The target is the zinc-binding loop region of a homing endonuclease domain-containing protein from Branchiostoma floridae.

Target sequence: MAAFYRQRPSNVQEASLRYRIVTKTFVSAEGCIIWKGARTRKGYGKMKVTSGGREETLSPHRLLYFLDSGLDNLDPTMQVSHLCHEKRCVNLAHLSLEQNVVNQQRKNCFAEKHCMGHPQHPDCIIIH

Starting minibinder sequence: DKEKVKAAVKALREQGLSLNAYEMYKYLIIFLGFSEKEAKKFVKENLEIYAVEEHKEADKKFLQ

The predicted pose of the binder on its target:
């Protein structure tokens, strides 16, 4: 887990990171906000962030969730899942903080093109 | 919401950065939870909060 998520960034760093996310995105017709920057081999966004003199590679959707949440830290065992099933999406309304088991359930929903429901968590956003 | 946007704009300007209307639109959706309609209305009605001369043409184009 990235050391960045062990404490909140300064207000200056937070403003800069929000700017970087906003300027490297576009709005899709489906209402997703699509990351245009670098991507991992699996198709997720990635970006380099320097904190405390160290450089780390972070996921833009996970980063924006953390910045907006007000949490003091982000639990490394939790996942920030895409409800919309678009790996590049950084629209906060399309993201959910949840355990891995819920995230795995969503993969089945995507394959079946139908949300099967997730107790205590939002339904998937299925785009047909 | 105006106050959060003013604070964000101020923090960016202190670093020599500014957002055009389309970027502000995205900022509202991403970080302030606005719907697309709410965000479009806000950026159109509140130019004085974020607009700068260098983005004037881009802002006009986005806002029509």

Every structure and change in binding here is predicted by computation, with no measurement to confirm it.

Where does the binder stand against the starting design with Y22F and E23D together? Behind it in predicted binding. Y22, in the binder's second helix, rests against target V27 and hydrogen-bonds to its backbone. Phenylalanine lacks the hydroxyl and keeps no lasting contact. D23 still touches target V22 and adds T23, while binder F31 loses target I21. The missing hydroxyl is a plausible cause, but this round cannot separate the mutations, and neither is kept.

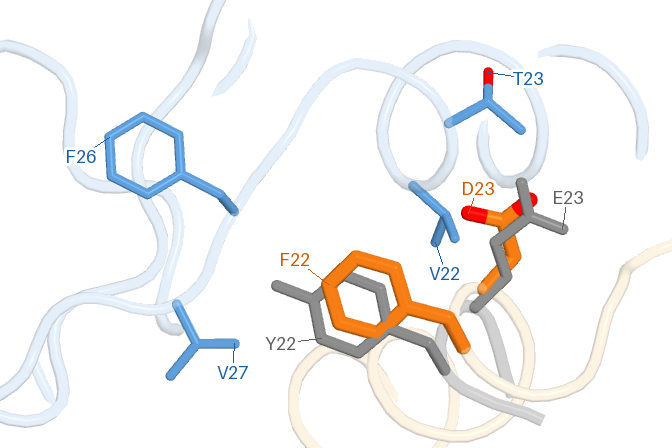
Y22F and E23D near target V22, T23, F26 and V27, with old side chains in gray, new ones in orange and target residues in blue. Each close-up shows one of several predicted models, with close polar atoms joined by dashes; the text follows the consensus of the predictions, so the two can differ.

Which way does A11L move binding? Upward, the prediction says. Alanine in the binder's first helix only grazes target A15, whereas leucine lies against both N11 and A15. The longer hydrophobic side chain seems to fill a gap beside this target helix. A11L joins the running best.

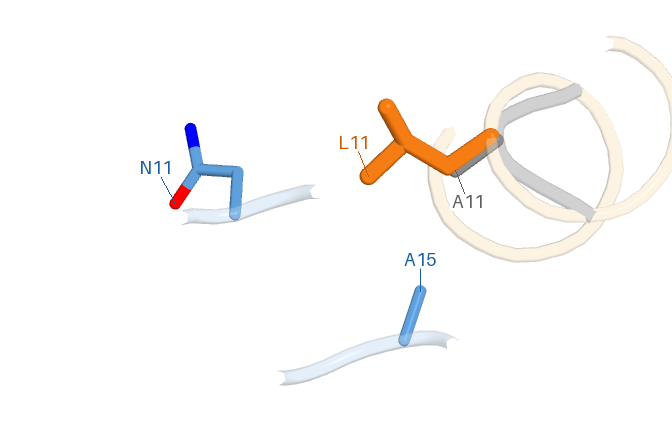
A11L beside target N11 and A15.

Tighter or looser after L11Y? Much looser, as modelled. Tyrosine gives up leucine's contacts with target N11 and A15 and finds no steady replacement. Its large, rigid ring probably fits poorly where leucine could settle, so L11 stays.

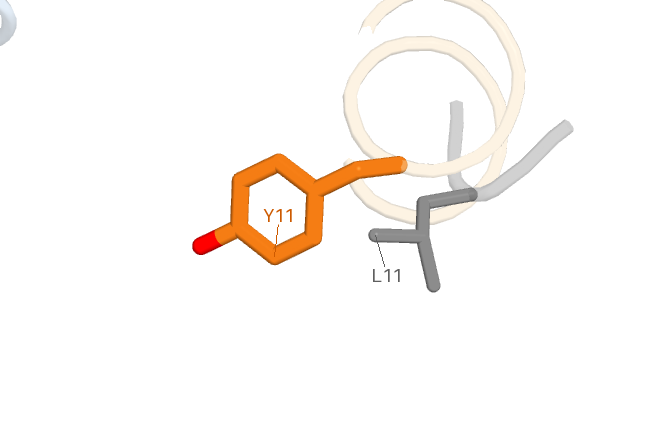
L11Y, with the old binder laid onto the new pose and no target residue close enough to draw.

Is I30M likely to hurt the interaction? No, it is expected to help. Isoleucine in the binder's second helix touches target I33 and L64. Methionine keeps both and also reaches V22, T25 and V90, suggesting that a flexible, unbranched chain follows this largely hydrophobic surface better. M30 is carried forward.

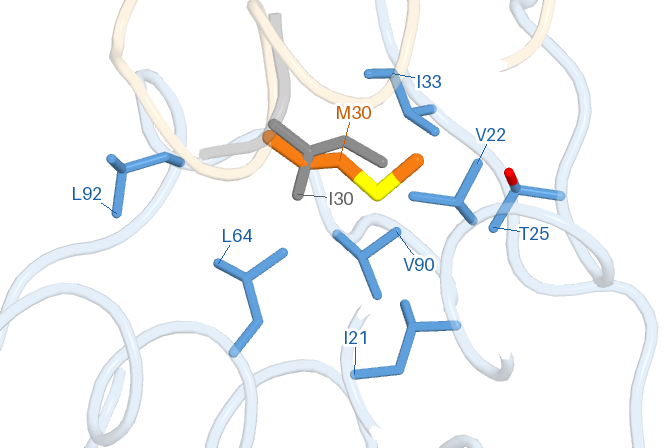
I30M among target I21, V22, T25, I33, L64, V90 and L92.

With I29D, would the binder hold on more firmly? No, far less firmly by prediction. Binder I29 sits against I33 on a target strand, and with aspartate the complex cannot be modelled reliably. Putting a charge against a hydrophobic side chain is probably costly. I29 remains.

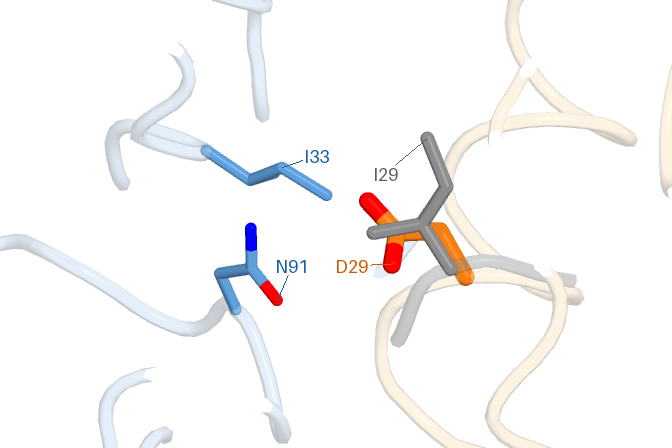
I29D near target I33 and N91, with the variant laid onto the earlier design's pose.

How does F31D compare with the running best? It falls far behind in computed binding. The binder's F31 ring nestles among target R18, I21, V22 and L64, and the aspartate variant has no dependable binding pose. Any attraction to R18 apparently cannot replace that broad nonpolar contact, so the mutation is dropped.

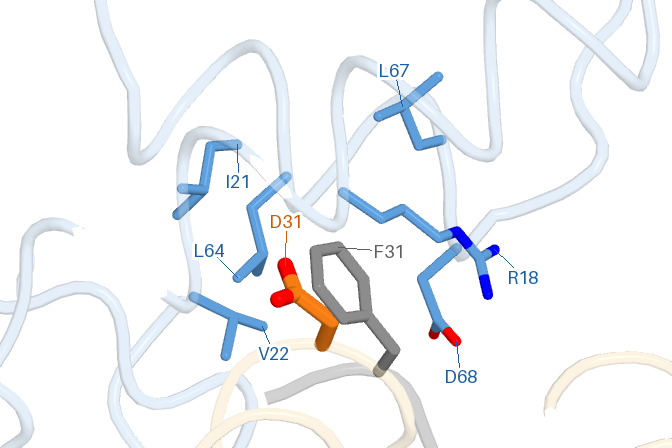
F31D laid onto the earlier design's pose, near target R18, I21, V22, L64, L67 and D68.

In which direction does E36R shift binding? No clear shift is predicted. Glutamate in the binder's third helix just brushes target V27 and G31. Arginine lies against G31 and hydrogen-bonds to the backbone of target A29, yet brings no evident gain. This position seems to accept either charge, and E36 stays.

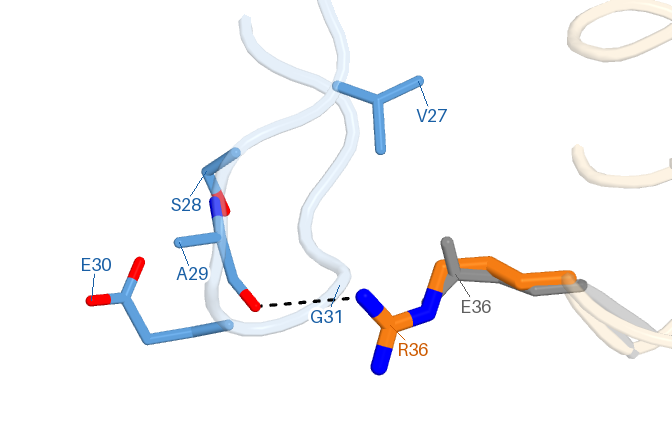
E36R beside target V27, S28, A29, E30 and G31.

Does K26T tighten or loosen the grip? It loosens the predicted grip greatly. Binder K26, in the second helix, lies against target V22 and V27 and hydrogen-bonds to the backbone of V22 and T25, as well as to the T25 side chain. Threonine appears too short, hardly reaching any of them. Elsewhere, binder Q15 and Y27 lose hydrogen bonds to target V12 and R18, and binder Y22 no longer rests on V27. The lysine is retained.

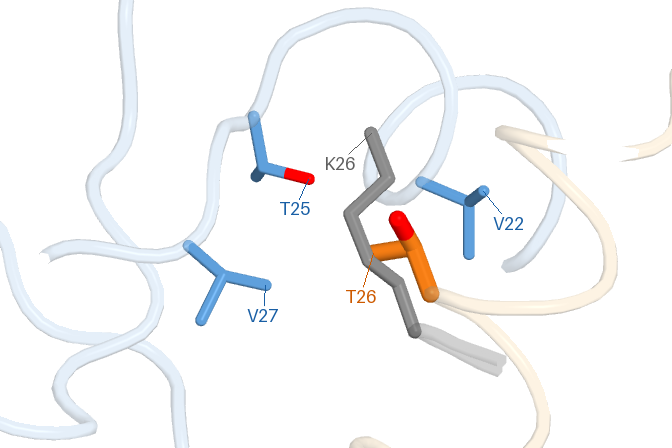
K26T near target V22, T25 and V27.

Are I29L and M30Q together likely to do harm? Yes, binding is expected to weaken. L29 only skims target V27 and I33. Q30 keeps I33 and hydrogen-bonds to the backbone of V90, but gives up methionine's packing against V22, T25, L64 and V90. Binder Y22 also loses its packing on V27, and Y27 its bond to R18. Thinner hydrophobic contact may be the cause, though neither mutation can be blamed alone. Both are discarded.

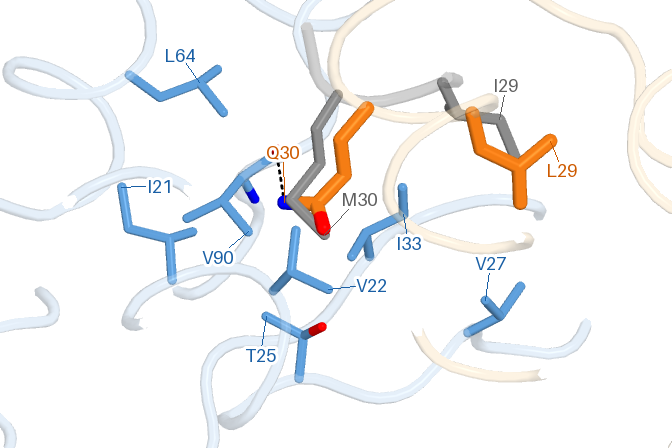
I29L and M30Q among target I21, V22, T25, V27, I33, L64 and V90.

Would I29A give a firmer hold? No, the modelled hold is weaker. Alanine comes only fleetingly near target I33, N91, L92 and A93. Being nonpolar is apparently not enough without isoleucine's bulk against I33, so the running best is unchanged.

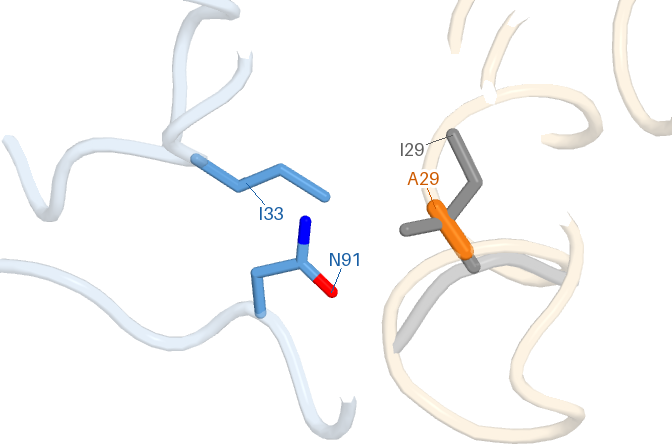
I29A near target I33 and N91.

Where does Y22D place the binder relative to the running best? Behind, according to the prediction. Aspartate loses both the packing on target V27 and the bond to its backbone. Together with the earlier phenylalanine, this suggests that the site needs tyrosine's combination of ring and hydroxyl. Y22 stays.

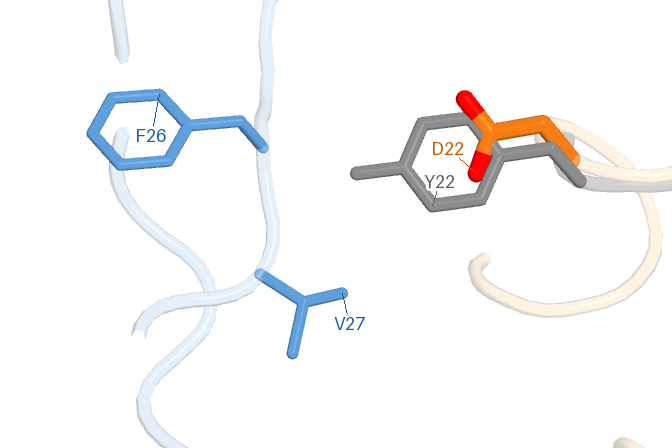
Y22D beside target F26 and V27.

Does binding go up or down with L19M? Neither, in the computed comparison. From the loop between the binder's first two helices, leucine and methionine both lean on target Y19. Either hydrophobic chain seems adequate for that ring, and L19 is kept.

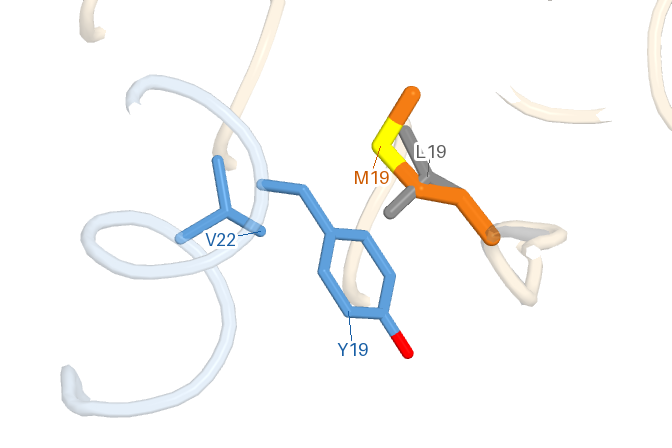
L19M near target Y19 and V22.

Tighter or looser with I29N? Looser, by prediction. Asparagine makes no lasting target contact, and the losses spread: binder L12 leaves target Y19, M30 leaves L64, and Y27 loses its bond to R18. Even an uncharged polar side chain seems a poor partner for target I33, so isoleucine remains.

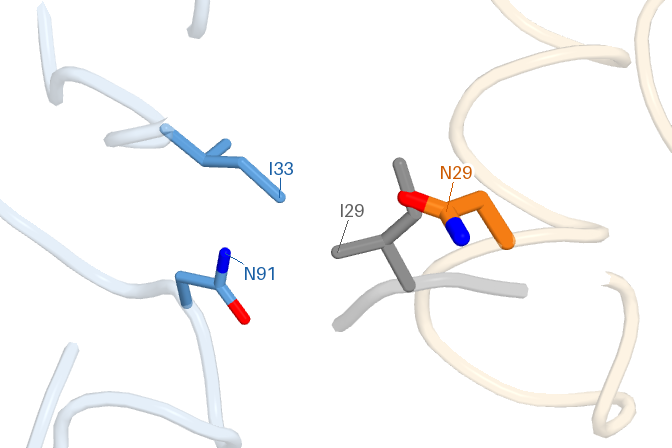
I29N near target I33 and N91.

Is K26Y likely to damage the interaction? Yes, the expected damage is severe. Lysine's bonds to target V22 and T25 give way to a complex with no trustworthy pose. Since both threonine and tyrosine fare badly, the site probably calls for a long, slender chain tipped with an amino group. K26 stays.

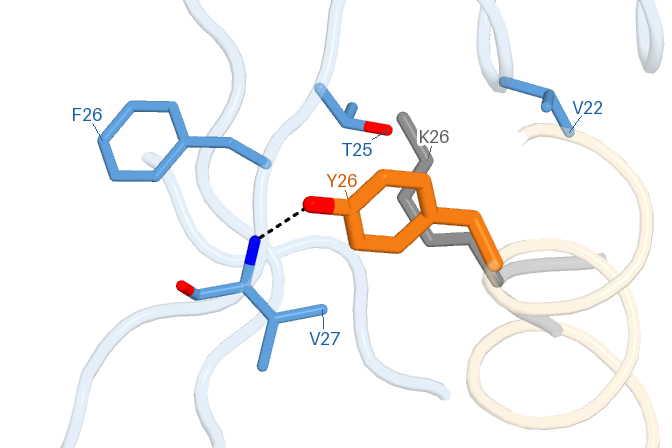
K26Y near target V22, T25, F26 and V27.

Would L11A with E23D make the binder hold more firmly? No, about as firmly as before in the prediction. Alanine loses target N11 and again just grazes A15, while position 23 trades target V22 for T23. Given leucine's earlier gain, D23 may be compensating, or L11 may matter less now. The contacts do not settle it, and the running best keeps L11 and E23.

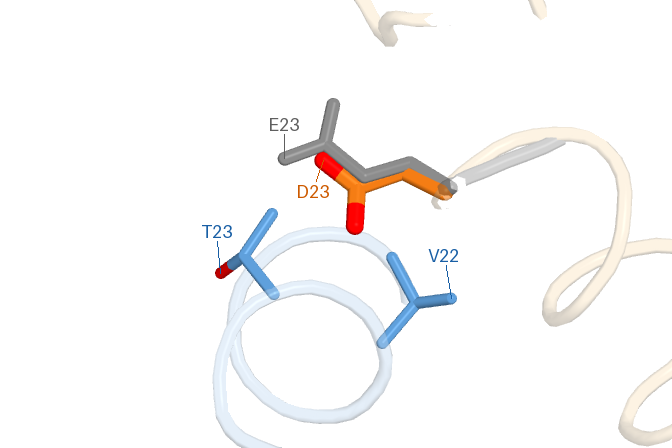
E23D beside target V22 and T23.

How does the variant with A8F and F31W stand against the running best? Ahead in predicted binding. In the binder's first helix, A8 has no steady partner, but F8 lies on target A15 and R18. W31 keeps R18, I21 and L64, trades V22 for D68, and hydrogen-bonds to the L64 backbone, which phenylalanine's ring cannot do.

Binder L19 also gains target V22, and M30 forms a backbone-to-backbone hydrogen bond with target L92. Meanwhile, binder E23 leaves V22 and Y27 loses R18 altogether. The added aromatic surface plausibly outweighs these losses, although the credit cannot be divided. Both mutations are carried forward.

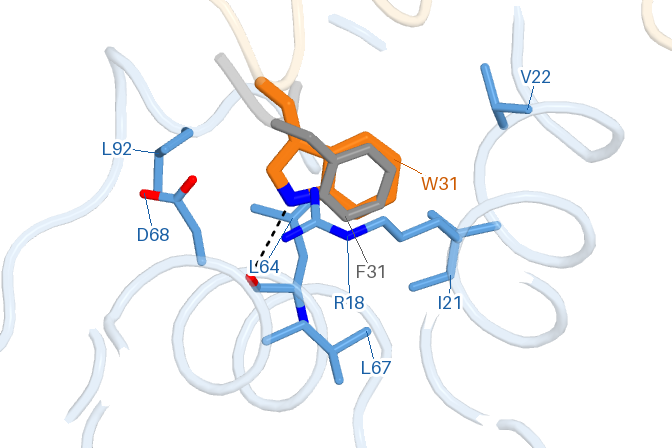
F31W among target R18, I21, V22, L64, L67, D68 and L92.

Which way does W31H take binding? Downward, as computed. Histidine hydrogen-bonds to target R18 and D68 and still touches L64, but loses I21 and the bond to the L64 backbone. Binder E23 regains target V22 as L19 loses it. Polar contacts seem not to make up for the larger hydrophobic ring, so W31 stays.

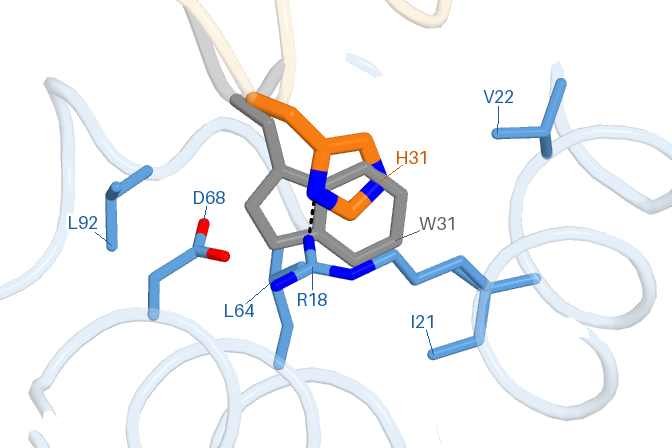
W31H among target R18, I21, V22, L64, D68 and L92.

The best design overall carries A8F, A11L, I30M and F31W, and is predicted to bind far better than the start, with a confidently modelled interface.

Final sequence: DKEKVKAFVKLLREQGLSLNAYEMYKYLIMWLGFSEKEAKKFVKENLEIYAVEEHKEADKKFLQ

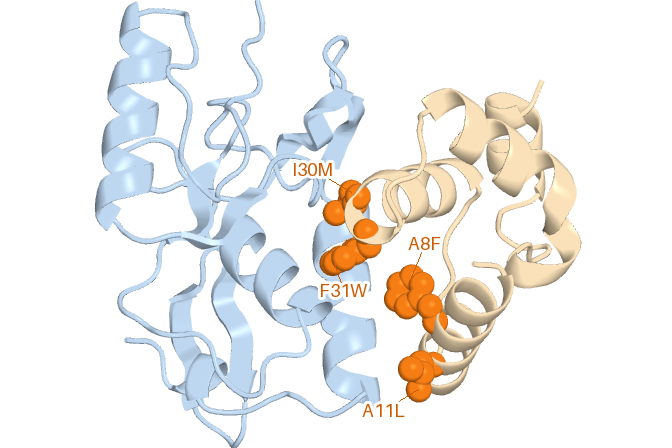
The whole final complex, with the target in pale blue, the binder in pale orange and side chains that differ from the start as orange spheres.

For this target, the predictions favor hydrophobic contact supported by hydrogen bonds to the target's backbone. The binder's second helix carries much of it. They favor tyrosine at 22 for target V27, lysine at 26 for V22 and T25, isoleucine at 29 for I33, flexible methionine at 30 for V22, I33 and V90, and a large aromatic at 31 for R18, I21 and L64.

Along the target helix from N11 to Y19, the favored design places leucine at binder position 11 and phenylalanine at 8, the latter tested only alongside W31. Binder L12, L17 and L19 cover target Y19, and Q15 bonds to the V12 backbone, though of these only 19 was varied. Positions 19 and 36 tolerate the swaps tried.

The predictions argue against tyrosine at 11, aspartate at 22, threonine or tyrosine at 26, small or polar side chains at 29, and aspartate or histidine at 31. Above all, they disfavor giving up a well-fitted hydrophobic contact, even for a new hydrogen bond.